# Reshaping a nanobody against an immunoglobulin V-set domain

A loop tyrosine near the target's N-terminus stood out at this site, offering an aromatic ring for packing and a hydroxyl for hydrogen bonding beside strands rich in isoleucine and valine. The target was an immunoglobulin V-set domain-containing protein from Endopterygota, and the binder was a nanobody.

Target sequence: MIVSYVSWIRHRDIHILTVGSYTYTSDQRFQANHHPETDEWTLQIKWAQKRDAGIYECQISTQPVRSYFVSLNVVGKYPKHEQQMCI

Starting nanobody: QVQLVESGGGLVQPGGSLRLSCAASGSIAIVIVSGWYRQAPGKQRELVAHIDIEGTIEYADSVKGRFTISRDNAKNTVYLQMNSLKPEDTAVYYCNELFLLRRGDSGGRPRPEDSWGQGTQVTVSS

Predicted starting complex, target first:
Amino acid sequence: MIVSYVSWIRHRDIHILTVGSYTYTSDQRFQANHHPETDEWTLQIKWAQKRDAGIYECQISTQPVRSYFVSLNVVGKYPKHEQQMCI
Amino acid sequence: QVQLVESGGGLVQPGGSLRLSCAASGSIAIVIVSGWYRQAPGKQRELVAHIDIEGTIEYADSVKGRFTISRDNAKNTVYLQMNSLKPEDTAVYYCNELFLLRRGDSGGRPRPEDSWGQGTQVTVSS
């Protein structure tokens, strides 16, 4: 398979959030976006809350698989859109 | 482990039809993309069609309008309906799937697995 896909996984419960641009989780606040010019993938979390803070895994379907772990901090008093980037 | 088994190949006259099936067995995994590839003698393996988890489909130019890929998620089976077959379609056809193994299947954390079937022969001849 010559096409690589990025999957986002919430580390605290090992829950698969997105596969490519498809939101697999029932929580539709999560959306993965591909930025073709830079070949970057981001995970957007709409209305992020304190319970969303933590570690997220960006997994690239290469052989061998490559994983990057990013930390999300949720600050402020109101839910807001948060975005994390995978290189 | 996920295993892929192709079926539906055979000998057919030009203009005929065949339906290939590729059944996935083993653990329950998330299918990211399913595809059909073919390899004729003396040639490199080439993409015929693929369908991804969002339902996006691509075909090789040589088969557009004649071949149709589809997937039955309940049966974990991908199909290739081949109509208006030509001698140039003669090849071994392979299915390929990229899976995301879930926590229970991966022994700890999700990971991708790229799997191939062993192939099924399609021969288009008078």
């Amino acid at each position: 398979m010559i096409v690589s896909y990025v999957s986002w996984i919430r580390h605290r419960d090992i829950h698969i959030l997105t596969v490519g641009s498809y939101t697999y989780t029932s929580d539709q606040r999560f959306q993965a976006n591909h930025h073709p010019e830079t070949d970057e993938w981001t995970l957007q979390i709409k209305w992020a809350q304190k319970r969303d803070a933590g570690i997220y895994e960006c997994q690239i379907s290469t052989q061998p698989v490559r994983s990057y772990f990013v930390s999300l901090n949720v600050v402020g008093k109101y839910p807001k859109h948060e975005q994390q980037m995978c290189i | 482990q996920v295993q892929l088994v192709e079926s539906g190949g055979g000998l057919v006259q030009p203009g005929g039809s065949l339906r290939l099936s590729c059944a996935a067995s083993g653990s329950i995994a998330i299918v990211i993309v399913s595809g059909w590839y073919r390899q004729a003698p003396g040639k490199q393996r080439e993409l015929v069609a693929h369908i991804d988890i969002e339902g996006t489909i691509e075909y090789a130019d040589s088969v557009k309008g004649r071949f149709t890929i589809s997937r039955d998620n309940a049966k974990n089976t991908v199909y290739l309906q081949m109509n208006s077959l030509k001698p140039e379609d003669t090849a071994v056809y392979y299915c390929n799937e990229l899976f995301l193994l879930r926590r229970g299947d991966s022994g700890g954390r999700p990971r991708p697995e790229d799997s191939w079937g062993q192939g099924t022969q399609v021969t288009v001849s008078s």

All structures and outcomes here were computed, and none was confirmed by experiment. Numbering is sequential along each chain and follows no antibody scheme.

Initially, the nanobody's CDR1 loop rested on target Met1, Tyr5, Ile16, Val19 and Tyr24. CDR2 lay around target Tyr22, while CDR3 reached from target Ile9, Ile14 and Ile16 to Gln59 and Ser61. Each variant was built on and compared with the baseline, the best design so far. Substitutions always refer to the binder.

## D52Y

Binder Asp52, in CDR2, only grazed target Tyr5. With tyrosine in its place, predicted affinity fell. The variant could not be placed reliably on the target, so no contacts explained the loss.

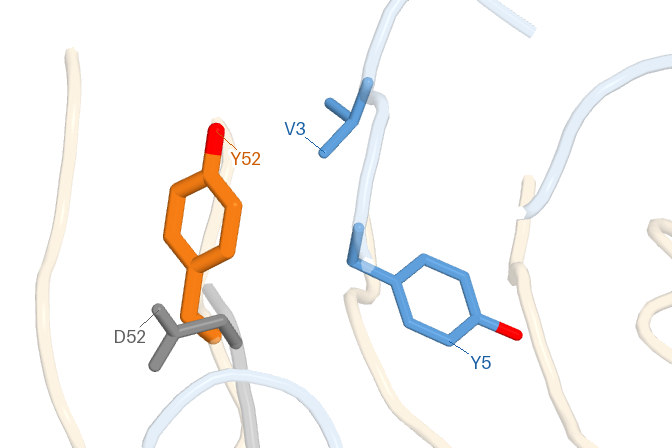
D52Y near target Val3 and Tyr5, with the old side chain gray, the new one orange and target residues blue. In every panel, a dashed line is a polar contact in that particular model; only those that persist from model to model count as bonds in the text.

## E97Y

Binder Glu97, in CDR3, lightly touched target Met1. Substituting tyrosine was predicted to be beneficial, and this variant became the baseline. Tyr97 made no consistent target contact, but binder Arg111 now packed against target Val65, suggesting an indirect effect on loop shape.

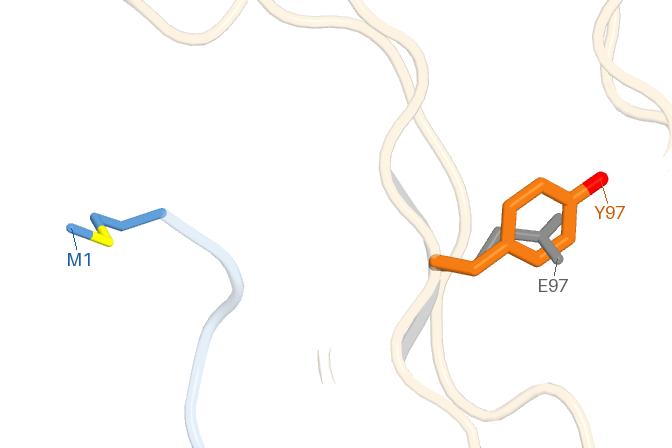
E97Y beside target Met1.

## R109F

In CDR3, binder Arg109 formed a salt bridge with target Glu57. Predicted affinity fell sharply with phenylalanine there. The ring lay against target His11 and Ile14, which apparently did not repay the lost charge pair in this background.

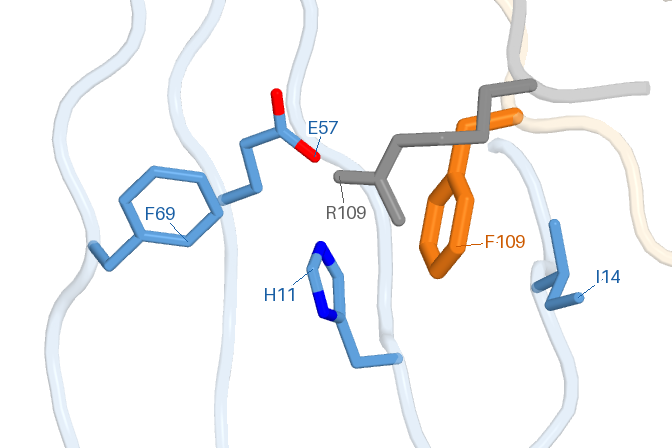
R109F among target His11, Ile14, Glu57 and Phe69.

## D52N + L98Q + R109S + P112R

In the baseline, binder Asp52 hydrogen-bonded to target Tyr5, and Leu98 brushed target Val3, Tyr5 and Ser61. Binder Arg109 paired with target Glu57, while Pro112 rested on target Gln59, Ser61 and Val65. The combination was predicted to be strongly deleterious. No dependable pose emerged, and no single substitution could be blamed.

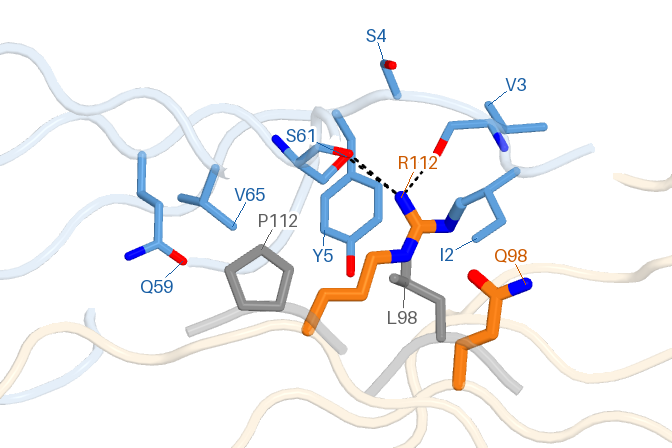
P112R and L98Q with target Val3, Tyr5, Gln59 and Ser61.

## R109S + P112R

This pair removed the salt bridge to target Glu57 and replaced the proline against target Gln59, Ser61 and Val65. Predicted affinity again fell steeply, and placement remained uncertain. These two substitutions thus sufficed for a large loss, perhaps by removing one useful charge and crowding another into the interface.

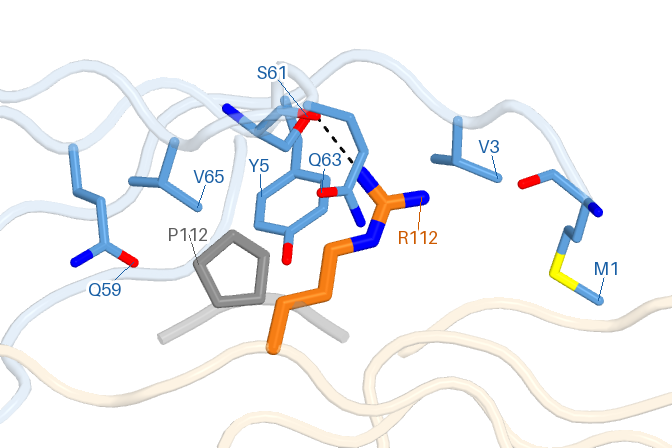
P112R near target Tyr5, Gln59, Ser61 and Val65.

## I53W + R109F + P112F + D114E

Binder Ile53, in CDR2, contacted target Val19 and Tyr22. In CDR3, Arg109 paired with target Glu57, Pro112 covered target Gln59, Ser61 and Val65, and Asp114 skimmed target Gln63. Predicted affinity rose, and all four substitutions entered the baseline.

Binder Phe112 spread over target Tyr5, Val6, Ser7, Gln59, Ile60 and Ser61, with a backbone hydrogen bond to Gln59. Binder Trp53 and Glu114 kept their predecessors' partners, Phe109 met target His11 and Ile14, and CDR1 lost some packing. The broad fit of Phe112 may have outweighed the cost of R109F, though its contribution was not isolated here.

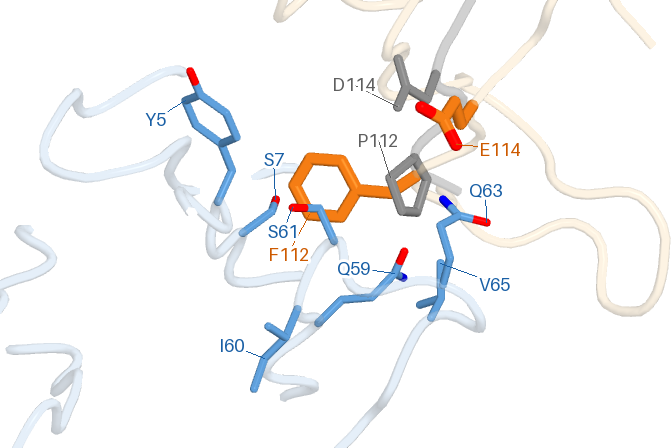
P112F and D114E with target Tyr5, Ser7, Gln59, Ser61 and Gln63.

## L100V + F112L

Binder Leu100, in CDR3, leaned on target Ile16, and Phe112 spanned the patch around target Tyr5 and Gln59. Shrinking both was predicted to be highly deleterious. No reliable pose was found, possibly because the smaller side chains left gaps.

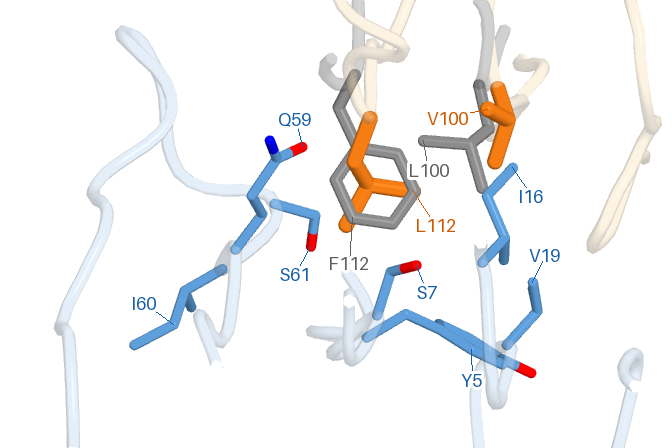
F112L and L100V near target Tyr5, Ile16 and Gln59.

## A29Q

Binder Ala29, in CDR1, made glancing contact with target Ile16 and Tyr24. Glutamine was predicted to be neutral and was not kept. It only brushed target Ile16, as might suit a peripheral position, while contacts elsewhere were both gained and lost.

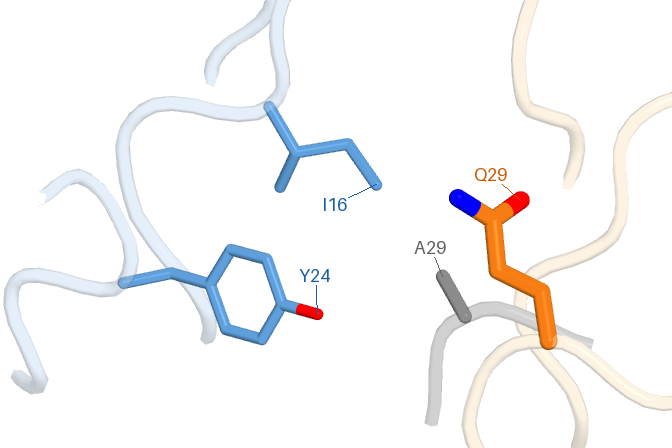
A29Q beside target Ile16 and Tyr24.

## F112Q

Here only binder Phe112, lying across target Tyr5 to Ser7 and Gln59 to Ser61, was replaced. Predicted affinity fell sharply. Glutamine kept the backbone hydrogen bond and added bonds to target Ser7 and the backbones of Tyr5, Gln59 and Ser61, but no longer packed against Tyr5 to Ser7 or Ile60. Polar groups must shed water to bond at an interface, so these bonds probably could not replace the buried ring.

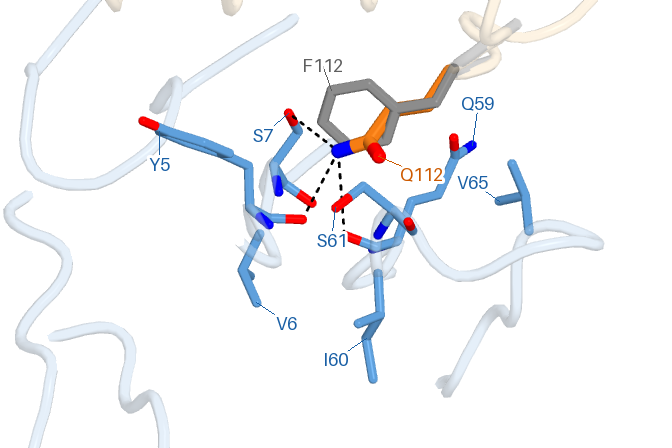
F112Q among target Tyr5, Ser7, Gln59 and Ser61.

## I32L + L100I + F109S + F112I

Binder Ile32 contacted target Tyr5, Leu100 met target Ile16, Phe109 covered target His11 and Ile14, and Phe112 lay around target Gln59. Changing all four was predicted to be strongly deleterious. Without a trustworthy pose, the cause stayed unresolved.

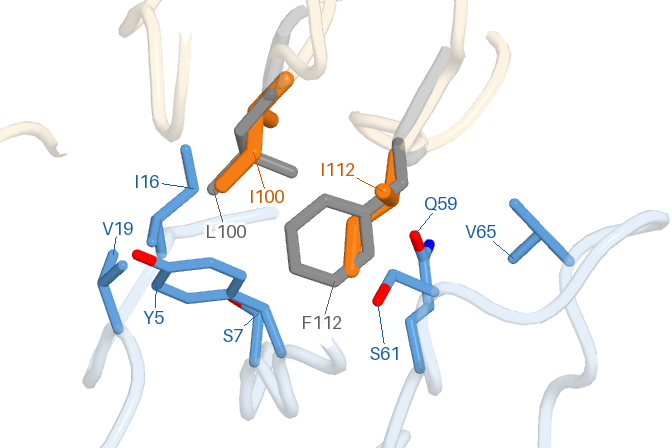
F112I and L100I with target Tyr5, Ile16 and Gln59.

## L98F + F112Y

Binder Leu98 and Phe112 both pressed against target Tyr5 and Ser61. When both were enlarged, predicted affinity fell steeply. The variant had no well-defined placement; an extra ring and hydroxyl may have overcrowded their shared surface.

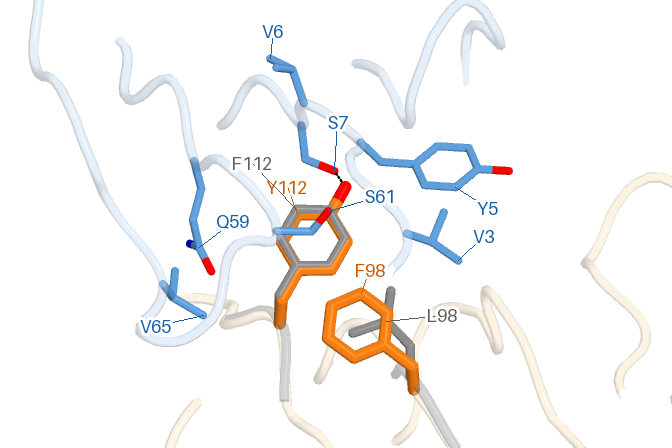
F112Y and L98F near target Tyr5, Ser7 and Ser61.

## H50F + L98W + P110A + R111H

Binder His50 had no stable target partner, Leu98 met target Tyr5 and Ser61, and Arg111 met target Gln59 and Val65. Binder Pro110 sat on target Ile9, Ile14 and Ile16, its backbone bonded to Gln59. The set was predicted to be severely deleterious. It gave no credible pose from which to assign a cause.

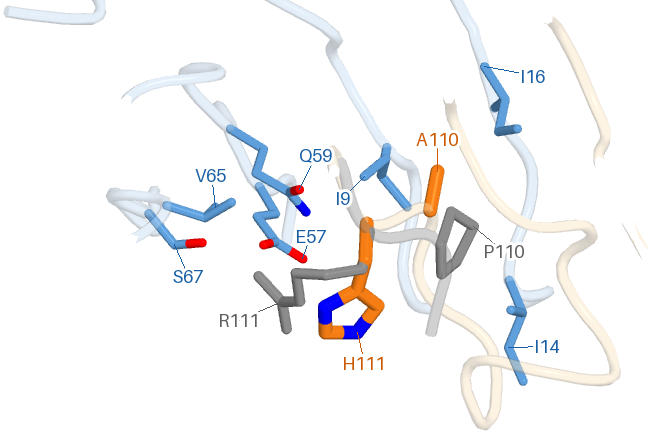
P110A and R111H, laid onto the baseline's pose, with target Ile9, Ile14, Ile16 and Gln59.

## P110F

This substitution put phenylalanine where binder Pro110 met the three target isoleucines. Predicted affinity fell by a wide margin. The ring kept target Ile14, Ile16 and the backbone bond to Gln59 but lost Ile9, suggesting that shape mattered beyond hydrophobicity.

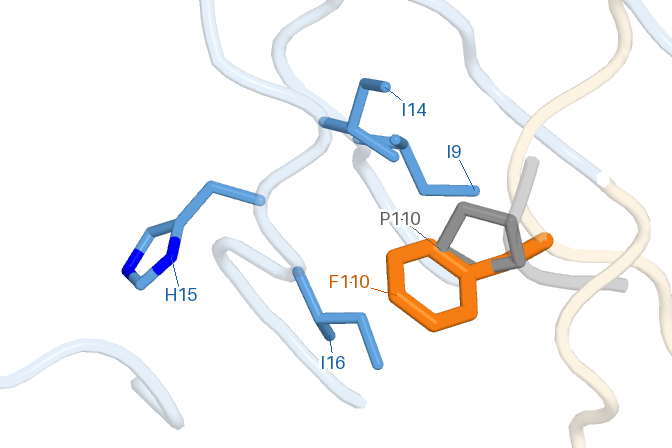
P110F beside target Ile9, Ile14 and Ile16.

## L100I

Binder Leu100, resting on target Ile16, became its isomer. The change was predicted to be strongly deleterious. Ile100 merely grazed target Ser7, Ile16 and Val19, and new packing by binder Ile30 and Arg103 did not compensate. Branching closer to the backbone probably spoiled the fit against Ile16.

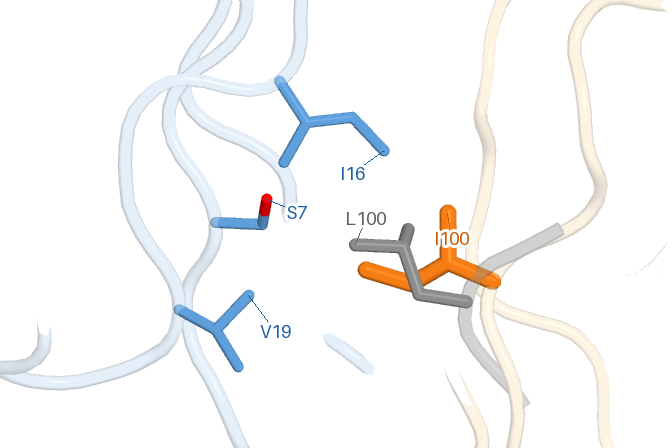
L100I with target Ser7, Ile16 and Val19.

## I30V + L98Y

Binder Ile30 lightly touched target Val19, while Leu98 lay on target Tyr5 and Ser61. Predicted affinity fell greatly. Val30 packed against target Val19 and Tyr24, and Tyr98 against target Ile2 and Ser61, hydrogen-bonding to the latter's backbone. Binder positions 98 and 33 both lost their packing on target Tyr5, a plausible cost.

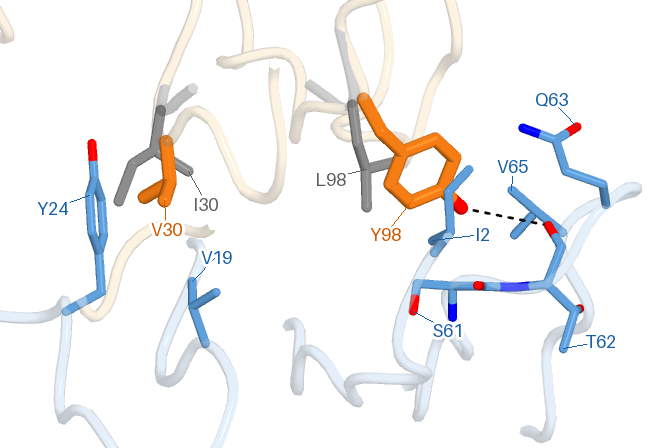
L98Y and I30V near target Ile2, Val19, Tyr24 and Ser61.

## P110W

Tryptophan replaced binder Pro110 on target Ile9, Ile14 and Ile16. This was predicted to be deleterious. Trp110 retained all of proline's partners and added a hydrogen bond to the backbone of target Ile14, so its own contacts did not explain the loss. Binder Arg111 left target Val65, hinting that proline's rigidity had helped organize the loop.

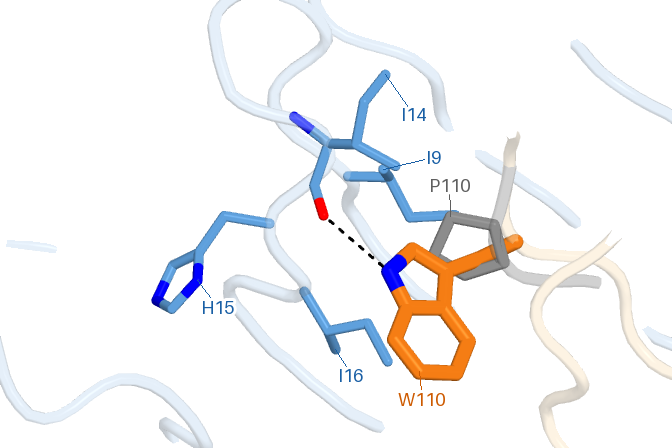
P110W against target Ile9, Ile14 and Ile16.

## H50V + L98H + F109L + P110F

Binder His50 lacked a steady contact, Leu98 touched target Tyr5 and Ser61, and Phe109 and Pro110 together covered target His11 and the isoleucine cluster. Predicted affinity fell sharply, with no reliable pose. P110F had been damaging alone and may have contributed.

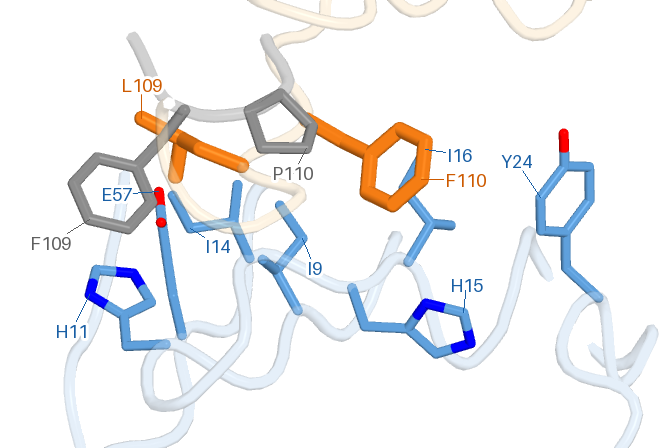
P110F and F109L, laid onto the baseline's pose, with target Ile9, His11, Ile14 and Ile16.

## W53F + E114D

Binder Trp53 rested on target Val19 and Tyr22, and Glu114 skimmed target Gln63. The pair was predicted to be beneficial and joined the baseline, restoring the original Asp114. Phe53 kept both partners and added target Tyr5, while binder Ile30 regained target Tyr24. Since Asp114 only brushed target Met1 and Gln63, the smaller ring seemed the likelier cause, although neither substitution was tested alone.

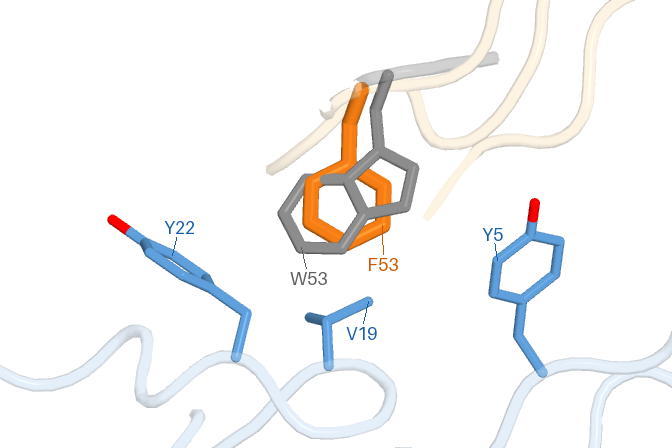
W53F among target Tyr5, Val19 and Tyr22.

## I30V + L98W

Binder Ile30 contacted target Tyr24, and Leu98 lay against target Met1, Tyr5 and Ser61. Predicted affinity fell steeply. Val30 kept its partner, but Trp98 shifted to target Ser61, Gln63 and Val65, and binder Phe53 lost target Tyr22. The bulky ring may not have fitted beside target Tyr5, though a cost from I30V could not be excluded.

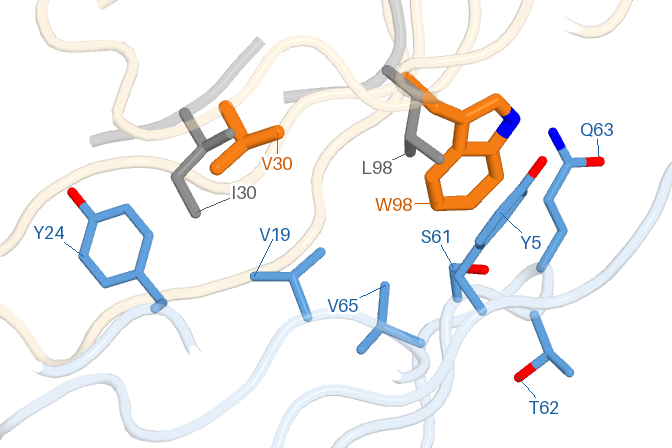
L98W and I30V with target Tyr5, Tyr24, Ser61, Gln63 and Val65.

## The final design: I53F + E97Y + R109F + P112F

The best design was the baseline left by W53F + E114D. Its modelled interface was confident, and its predicted affinity stood far above that of the start.

Final nanobody: QVQLVESGGGLVQPGGSLRLSCAASGSIAIVIVSGWYRQAPGKQRELVAHIDFEGTIEYADSVKGRFTISRDNAKNTVYLQMNSLKPEDTAVYYCNYLFLLRRGDSGGFPRFEDSWGQGTQVTVSS

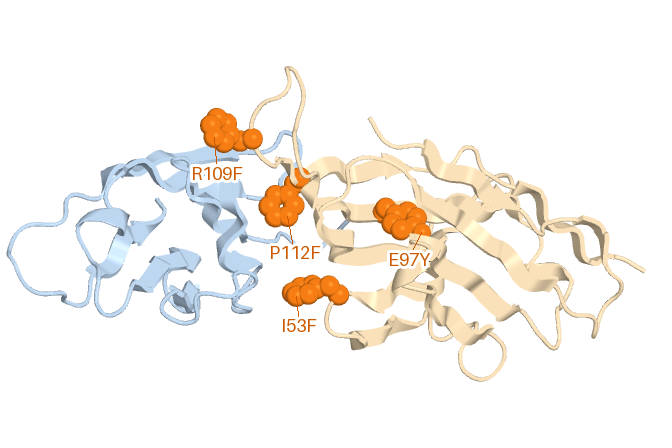
The final complex, with the target pale blue, the binder pale orange and side chains that differ from the start as orange spheres.

## What this target wanted from a binder

The predictions favored closely fitted hydrophobic side chains, chiefly in CDR3. Binder Phe112 bridged the target segments around Tyr5 and Gln59, Pro110 covered the isoleucine cluster, and both made backbone hydrogen bonds to target Gln59. Leucine suited binder position 100, against target Ile16. Binder Ile32, Val33, Phe53 and Leu98 gathered around target Tyr5, while Ile30 met target Tyr24. Binder Tyr97 seemed to help indirectly, and Phe109 was accepted only alongside other substitutions.

The predictions argued against glutamine at binder position 112, aromatic rings at 110 and isoleucine at 100. Every variant replacing Leu98 also fared badly, although none changed it alone. Extra hydrogen bonds or bulk were generally a poor trade for a side chain that already fitted.